# Substitutions in a minibinder against a cyanobacterial DUF1980 domain-containing protein

Target sequence: MHKSLQLLQEVTKRVTGIALTEKPAIDIWQYAEPAHEEPNPYKRNILQWRRLISSVKDPLETFPGEPVDLIGFVQQTKSPEQFILARHIIRCCLADTVPLGLPVYTPHAATFTPNSWLRIQGYFAVQNIQAKATLAIIPKKIKSISQPKKRYINGVF

Starting binder, 83 residues: QDYDYWFRLRIAPDGRVRGAQVLRRVPADRPPRAGVEAEGLPENTEVFARISEDGRTLLVETVTPRRIYRQRIRIPEEALRLQ

Here is the predicted structure of the unmutated complex.
């Protein structure tokens, strides 16, 4: 019971009170296509980056210098030197969406209009933001863009 | 009729899927969802899964510190009749 869930990271309706019976499992592995490794890790979206950052032991030592090219919308914070570049993640349907983002460090952070859409090309670095070491994106280029046609990211490709 | 599915995935030490089973399905009145149990899940590896919009494919993404693997697995008709 305990580890069978293994902290699975998916939107699954848990069926409480239904015990798994001894019904035969149906093996479906023969129907698998060859696995596809993402061929360019530098084309990751915000969700993929957040998952990678949460999966390593020392992200502040692991990711500085990694380049990014991201789109998202602006969420302001209380810090004038950062904003959050965010996307909405759809997990099963539009009613089950959550925003997810990455901090962008710039002295001009407060000037960006909330909910406006940007493309940011830059890299990760560790910055002190309100006296806390933070893994943040240092922008090299910021472009205003229109809201993309696909404004949500699927929780799985 | 839509269904929620429960899957067991076997994960290789490098994070790739190397086995998959359908354990059961349950009727649902909304788009299908996938529940997964992962066997052999390495440290610092997370597994995410969903059912394609047509209900015919299990989509799996494993995230390791250095790699992201994507796996498509067709759900055959015999699994679609599992009750």
């Amino acid at each position: 019971m305990h580890k069978s869930l293994q902290l699975l990271q998916e939107v699954t309706k848990r069926v409480t009170g239904i015990a798994l019976t001894e019904k035969p499992a149906i093996d479906i592995w023969q129907y698998a296509e060859p696995a596809h490794e993402e061929p360019n890790p530098y084309k990751r979206n915000i969700l993929q980056w957040r998952r990678l950052i949460s999966s390593v032991k020392d992200p502040l030592e692991t990711f500085p210098g990694e380049p990014v090219d991201l789109i998202g919308f602006v969420q302001q914070t209380k810090s004038p030197e950062q904003f959050i570049l965010a996307r909405h993640i759809i997990r099963c349907c539009l009613a089950d969406t959550v925003p997810l983002g990455l901090p962008v460090y710039t002295p001009h952070a407060a000037t960006f209009t909330p909910n406006s859409w940007l493309r940011i090309q830059g890299y990760f670095a560790v910055q002190n933001i309100q006296a806390k070491a933070t893994l943040a994106i240092i922008p090299k280029k910021i472009k205003s863009i229109s809201q993309p046609k696909k404004r949500y990211i699927n929780g799985v490709f | 009729q839509d269904y929620d599915y429960w899957f067991r995935l076997r994960i290789a030490p490098d994070g790739r899927v190397r086995g998959a089973q359908v354990l059961r399905r349950v009727p649902a009145d909304r788009p299908p969802r996938a529940g997964v149990e992962a066997e052999g899940l390495p440290e610092n590896t997370e597994v995410f899964a969903r059912i394609s919009e047509d209900g015919r494919t299990l989509l799996v993404e494993t995230v390791t510190p250095r790699r992201i693997y994507r796996q498509r697995i067709r759900i055959p008709e015999e699994a679609l009749r599992l009750q």

The site on the target has three main parts. An extended stretch from Ile26 to Glu38 offers backbone hydrogen bonds to binder strands 2 and 6, along with the nonpolar side chains of Ile26, Ile28, Trp29 and Tyr31. A helix presents Gln48, Arg51 and Leu52 to binder strands 4 to 6. The target's C-terminal Val156 and Phe157 lie against those same strands.

All structures and effects on binding described here come from computational prediction, not from experiment. Each mutant is compared with the parent sequence, meaning the best design up to that point.

## 1. N44G

Binder Asn44 sits in a loop and lightly brushes target Ser55, Val56 and Lys57. The mutant is a poorer predicted binder, and the substitution is dropped.

It cannot be placed on the target reliably, so its contacts are unknown. Glycine removes the side chain and frees the backbone, which may loosen a loop that helps seat the binder.

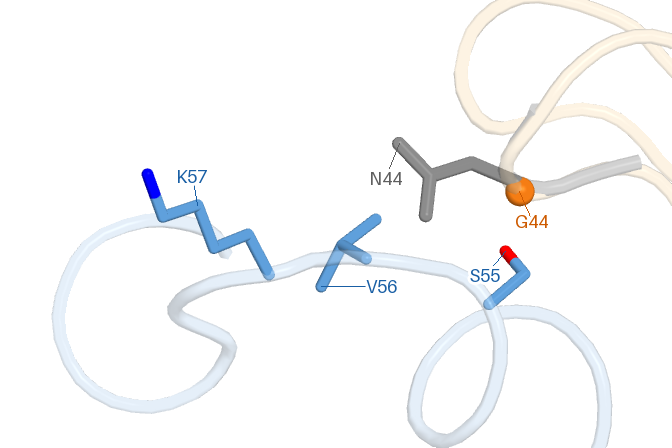
N44G laid onto the parent's pose near target Ser55, Val56 and Lys57, with the old side chain gray, the new one orange and target residues blue. Dashes in these pictures mark polar contacts in a single prediction; a bond that most other predictions lack is treated as absent in the text.

## 2. E46A

Binder Glu46, on strand 4, makes only glancing contact with target Arg51. Alanine here is predicted to stabilize the complex, and E46A enters the parent sequence.

Ala46 grazes target Ser55, and elsewhere binder Arg33 gains a salt bridge to target Asp96. The glutamate was not forming a steady salt bridge with Arg51, so a small, neutral side chain may simply fit more easily beside the helix.

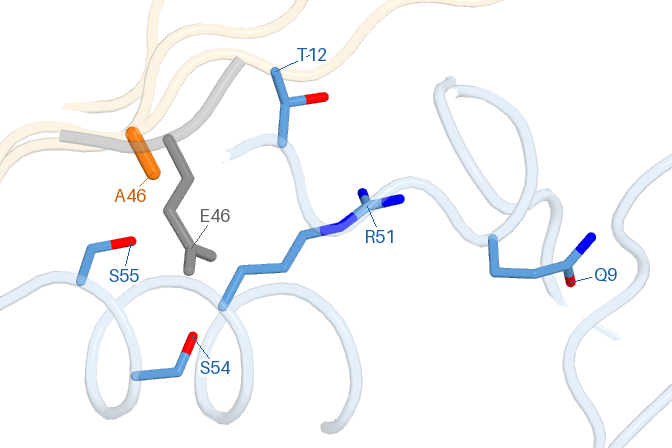
E46A with target Arg51, Ser54 and Ser55.

## 3. R66E

Binder Arg66 lies in the loop before strand 6, just within reach of target Arg44. Reversing its charge leaves predicted binding about the same, so the parent stands.

Glu66 skims target Pro39, Pro41 and Arg44, while the backbone of binder Thr64 gains a hydrogen bond to Arg44. Opposite charges might be expected to help, but no salt bridge appears, perhaps because the side chain stays mostly in solvent.

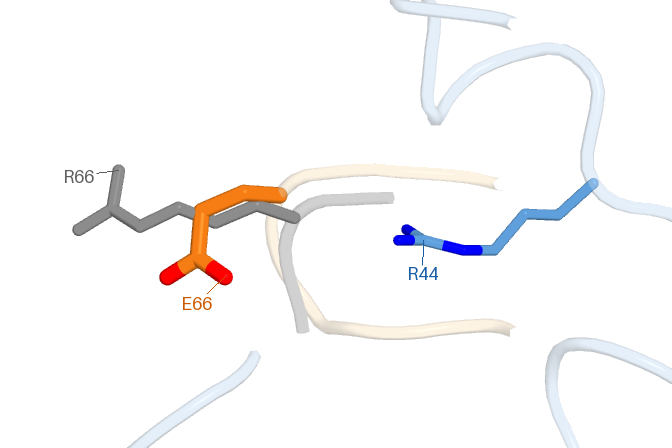
R66E with target Arg44.

## 4. P27N

Binder Pro27, on strand 2, has no persistent contact with the target. The modelled interface is essentially unchanged by asparagine, and proline stays.

Asn27 does not engage the target either. Binder Leu23 gains contact with target Ala25, while the salt bridge from binder Arg33 to target Asp96 disappears, hinting that this bridge is not essential.

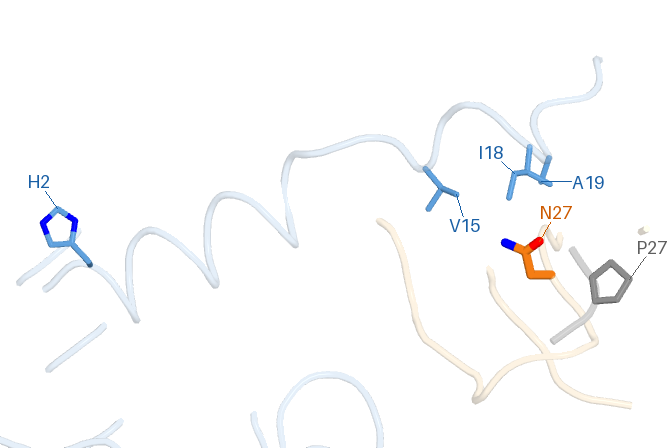
P27N with target His2, Val15, Ile18 and Ala19.

## 5. G40S

Binder Gly40 is a loop residue with no lasting target contact. The serine mutant is neither a better nor a poorer predicted binder and is not carried forward.

Ser40 brushes target His2, and the binder shifts on the site. Binder Ala46 now rests against target Arg51 and the backbone of binder Thr64 hydrogen-bonds to target Arg44, but binder Ile68 loses contact with target Gln48. These gains and losses may offset one another.

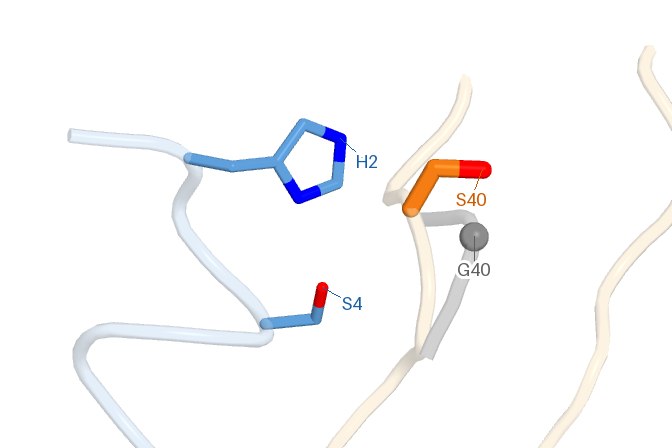
G40S with target His2 and Ser4.

## 6. A34M

Binder Ala34, on strand 3, makes no consistent contact with the target. Methionine has little effect on predicted binding, and the parent sequence is retained.

The longer side chain finds no steady partner, so its extra nonpolar surface probably goes unused. The bridge between binder Arg33 and target Asp96 is again lost without evident cost.

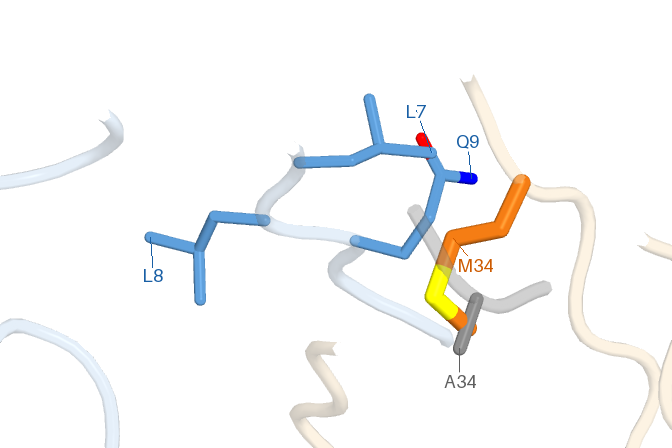
A34M with target Leu7, Leu8 and Gln9.

## 7. G35R

The next residue on binder strand 3, Gly35, also lacks a steady target contact. With arginine, the predicted stability of the complex hardly moves, and glycine is kept.

Arg35 forms no lasting interaction with the target. This part of the strand appears to lie outside the working interface, where even added bulk and charge matter little.

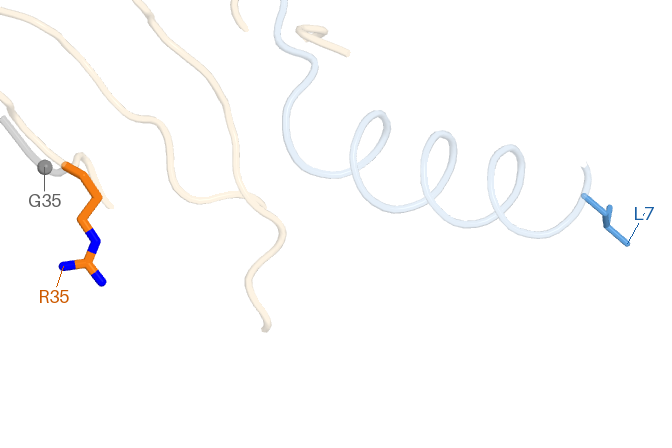
G35R with target Leu7.

## 8. R67S

Binder Arg67, on strand 6, lies against target Glu37 and forms a salt bridge with it. Serine is predicted to strengthen binding, and R67S joins E46A in the parent sequence.

Ser67 keeps the contact and hydrogen-bonds to Glu37. The pose shifts, and binder Arg16 now supplies a salt bridge to the same glutamate. A short polar side chain may let strand 6 settle more comfortably while another residue balances the charge.

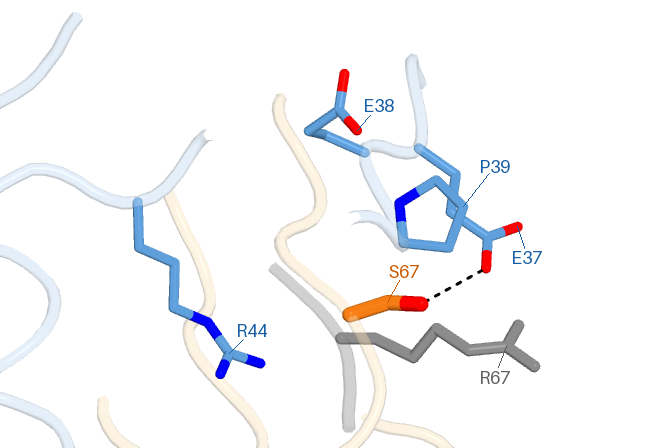
R67S with target Glu37, Glu38, Pro39 and Arg44.

## 9. R18H

Binder Arg18, on strand 2, hydrogen-bonds through its backbone to target Trp29. Histidine makes no appreciable difference to predicted binding and is not adopted.

His18 only grazes Trp29, and binder Ile73 loses contact with target Tyr31. The neighboring strand pairing may be enough to absorb these losses.

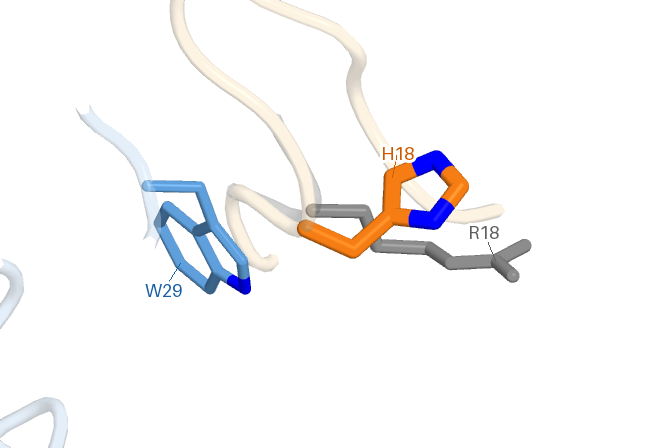
R18H with target Trp29.

## 10. A20L/E37L/R74A

Binder Ala20, on strand 2, pairs backbones with target Ile28 and nestles against it. Binder Glu37, on strand 3, has no steady target contact, while binder Arg74, on strand 6, pairs backbones with target Tyr31 and lies against it. Together the substitutions are predicted to destabilize the complex severely, and all are discarded.

No trustworthy binding pose emerges. Leucine may crowd Ile28, or alanine may leave Tyr31 uncovered, but the effect cannot be assigned to any one substitution.

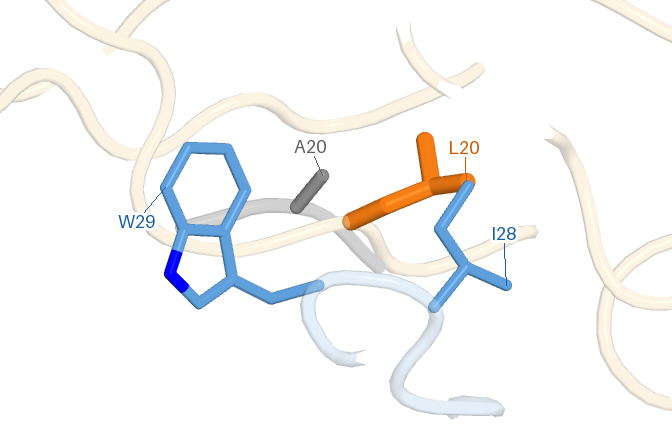
A20L laid onto the parent's pose, with target Ile28 and Trp29.

## 11. A46V

Binder Ala46 makes light contact with Ser55 on the target helix. The modelled interface deteriorates with valine, so alanine remains.

Val46 presses more fully against Ser55, but binder Asn44 loses its hydrogen bond to the backbone of target Lys57. The branched side chain may push the adjacent loop away. Since alanine outperforms both glutamate and valine, space here seems limited.

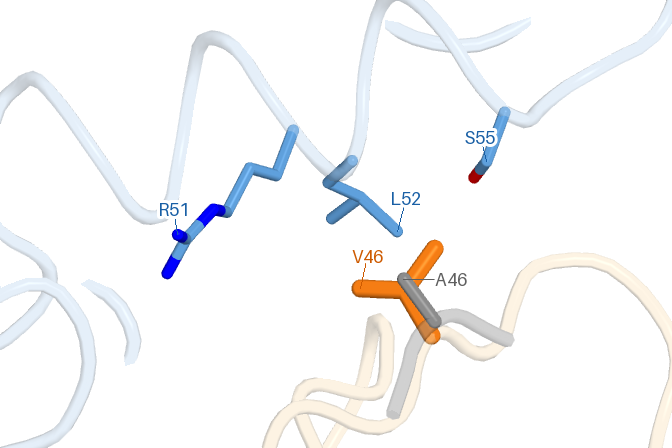
A46V with target Arg51, Leu52 and Ser55.

## 12. R70M

Binder Arg70, on strand 6, pairs backbones with target His36 and rests against target Phe157. The methionine mutant is a better predicted binder and becomes the parent sequence, carrying E46A/R67S/R70M.

Met70 preserves both interactions and adds close contact with His36. A flexible, uncharged side chain probably suits the space by these aromatic residues better than a charged group that is costly to bury.

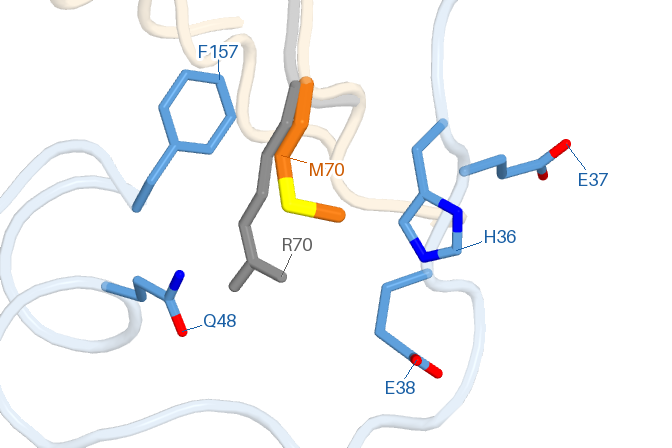
R70M with target His36, Glu37, Glu38, Gln48 and Phe157.

## 13. A20P

In the current parent, binder Ala20 sits against target Ile28 and forms backbone hydrogen bonds with Ile28 and Trp29. Proline is predicted to weaken binding sharply and is rejected.

Pro20 touches both residues but keeps backbone pairing only with Ile28. Binder Val17 and Arg18 lose their hold on target Trp29, and binder Pro65 leaves target Leu52, although the backbone of binder Gln83 gains a hydrogen bond to target Lys23. Proline has no amide hydrogen and restricts the backbone, which likely distorts the strand edge. Both mutants that enlarge Ala20 fare badly, though only this one isolates the position.

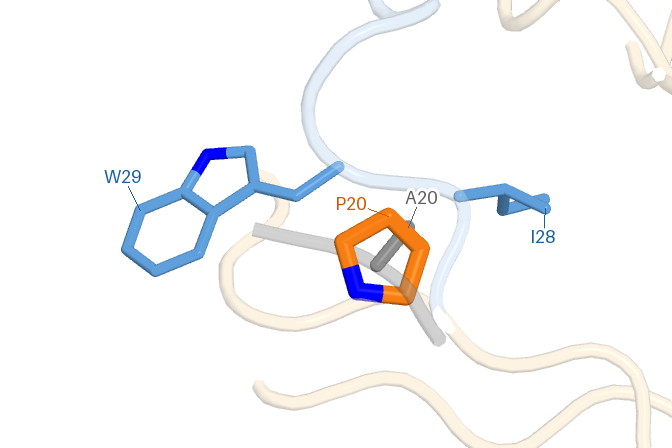
A20P with target Ile28 and Trp29.

## 14. R50V

Binder Arg50, on strand 4, lies along target Val156 and hydrogen-bonds to its backbone. Valine makes this a far poorer predicted binder, and arginine is retained.

Val50 still contacts Val156, but the hydrogen bond is gone. Arginine's reach and hydrogen-bond donors probably anchor the target's C-terminal tail in a way that nonpolar contact alone cannot.

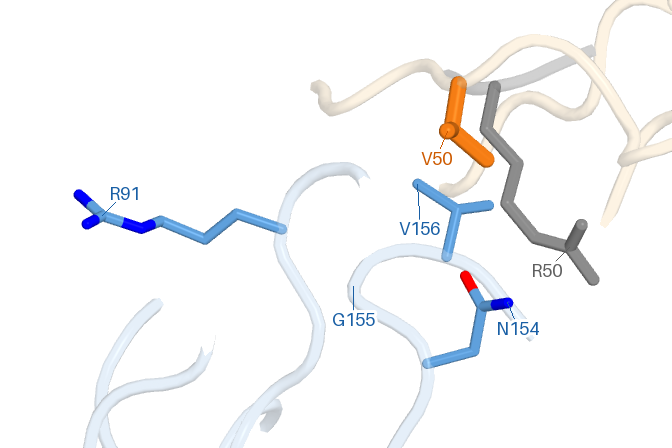
R50V with target Arg91, Asn154, Gly155 and Val156.

## 15. F7Y

Binder Phe7, on strand 1, leans against target Ile28. Tyrosine is predicted to destabilize the complex, so the parent stays as it is.

Tyr7 keeps the same contact, so the contacts do not explain the result. One possibility is that its hydroxyl is poorly accommodated in nonpolar surroundings.

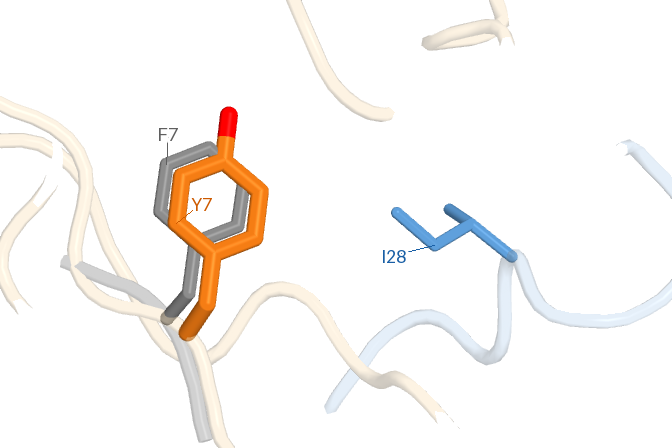
F7Y with target Ile28.

## 16. D2R/P31G/V63I

Binder Asp2 and Pro31 are loop residues without persistent target contacts, and binder Val63, on strand 5, touches target Leu52. The modelled interface improves, and all three substitutions are kept.

Arg2 and Gly31 still make no steady contact, whereas Ile63 reaches target Gln48 and Arg51 as well as Leu52. Binder Arg50 gains contact with target Asn154, binder Glu61 meets target Phe157, and binder Ser67 hydrogen-bonds to the backbone of target Glu38. The backbone hydrogen bond from binder Thr64 to target Arg44 is lost. Fuller coverage of the helix by isoleucine is a plausible explanation, but no mutant separates it from the other substitutions.

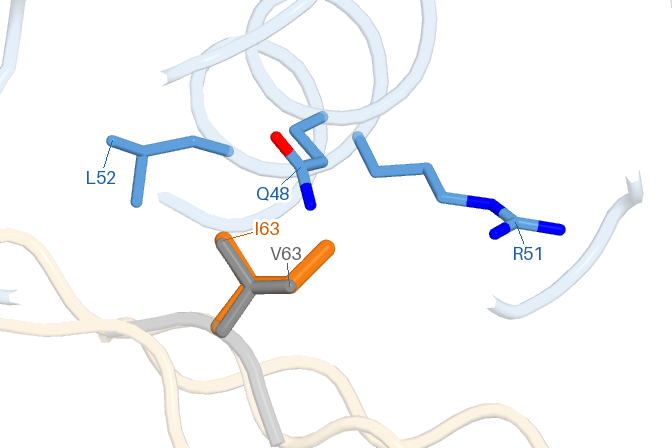
V63I with target Gln48, Arg51 and Leu52.

## The resulting design

The best design overall carries D2R/P31G/E46A/V63I/R67S/R70M. It is a far better predicted binder than the starting sequence, and its interface is modelled with confidence.

Final binder: QRYDYWFRLRIAPDGRVRGAQVLRRVPADRGPRAGVEAEGLPENTAVFARISEDGRTLLVETITPRSIYMQRIRIPEEALRLQ

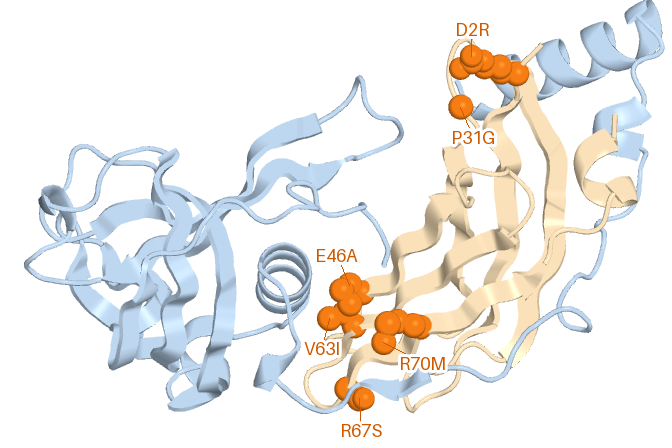
The final complex, with the target pale blue, the binder pale orange and the side chains that differ from the start as orange spheres.

## What the target wants from a binder

The predictions favor intact backbone pairing along the target's extended stretch: binder positions 20 and 22 with target Ile28 and Ile26, and positions 68, 70, 72 and 74 with target Glu38, His36, Glu33 and Tyr31. Around target Ile28 they favor nonpolar side chains, with alanine at binder position 20 and phenylalanine at 7.

At the target's tail, the preferred binder residues are a long hydrogen-bond donor, Arg50, for the Val156 backbone and an uncharged Met70 against His36 and Phe157. Target Glu37 is well served by a short, polar Ser67, with binder Arg16 providing the countercharge. Along the target helix, the best model has a small Ala46, a salt bridge from binder Glu61 to target Arg51, and a nonpolar Ile63, although the benefit of isoleucine alone is untested.

The predictions argue against proline at binder position 20, glycine at 44, valine at 46 or 50, and tyrosine at 7. The substitutions tried at 18, 27, 34, 35, 40 and 66 make little predicted difference, so the models favor refining the fit where strands pair and side chains already meet the target.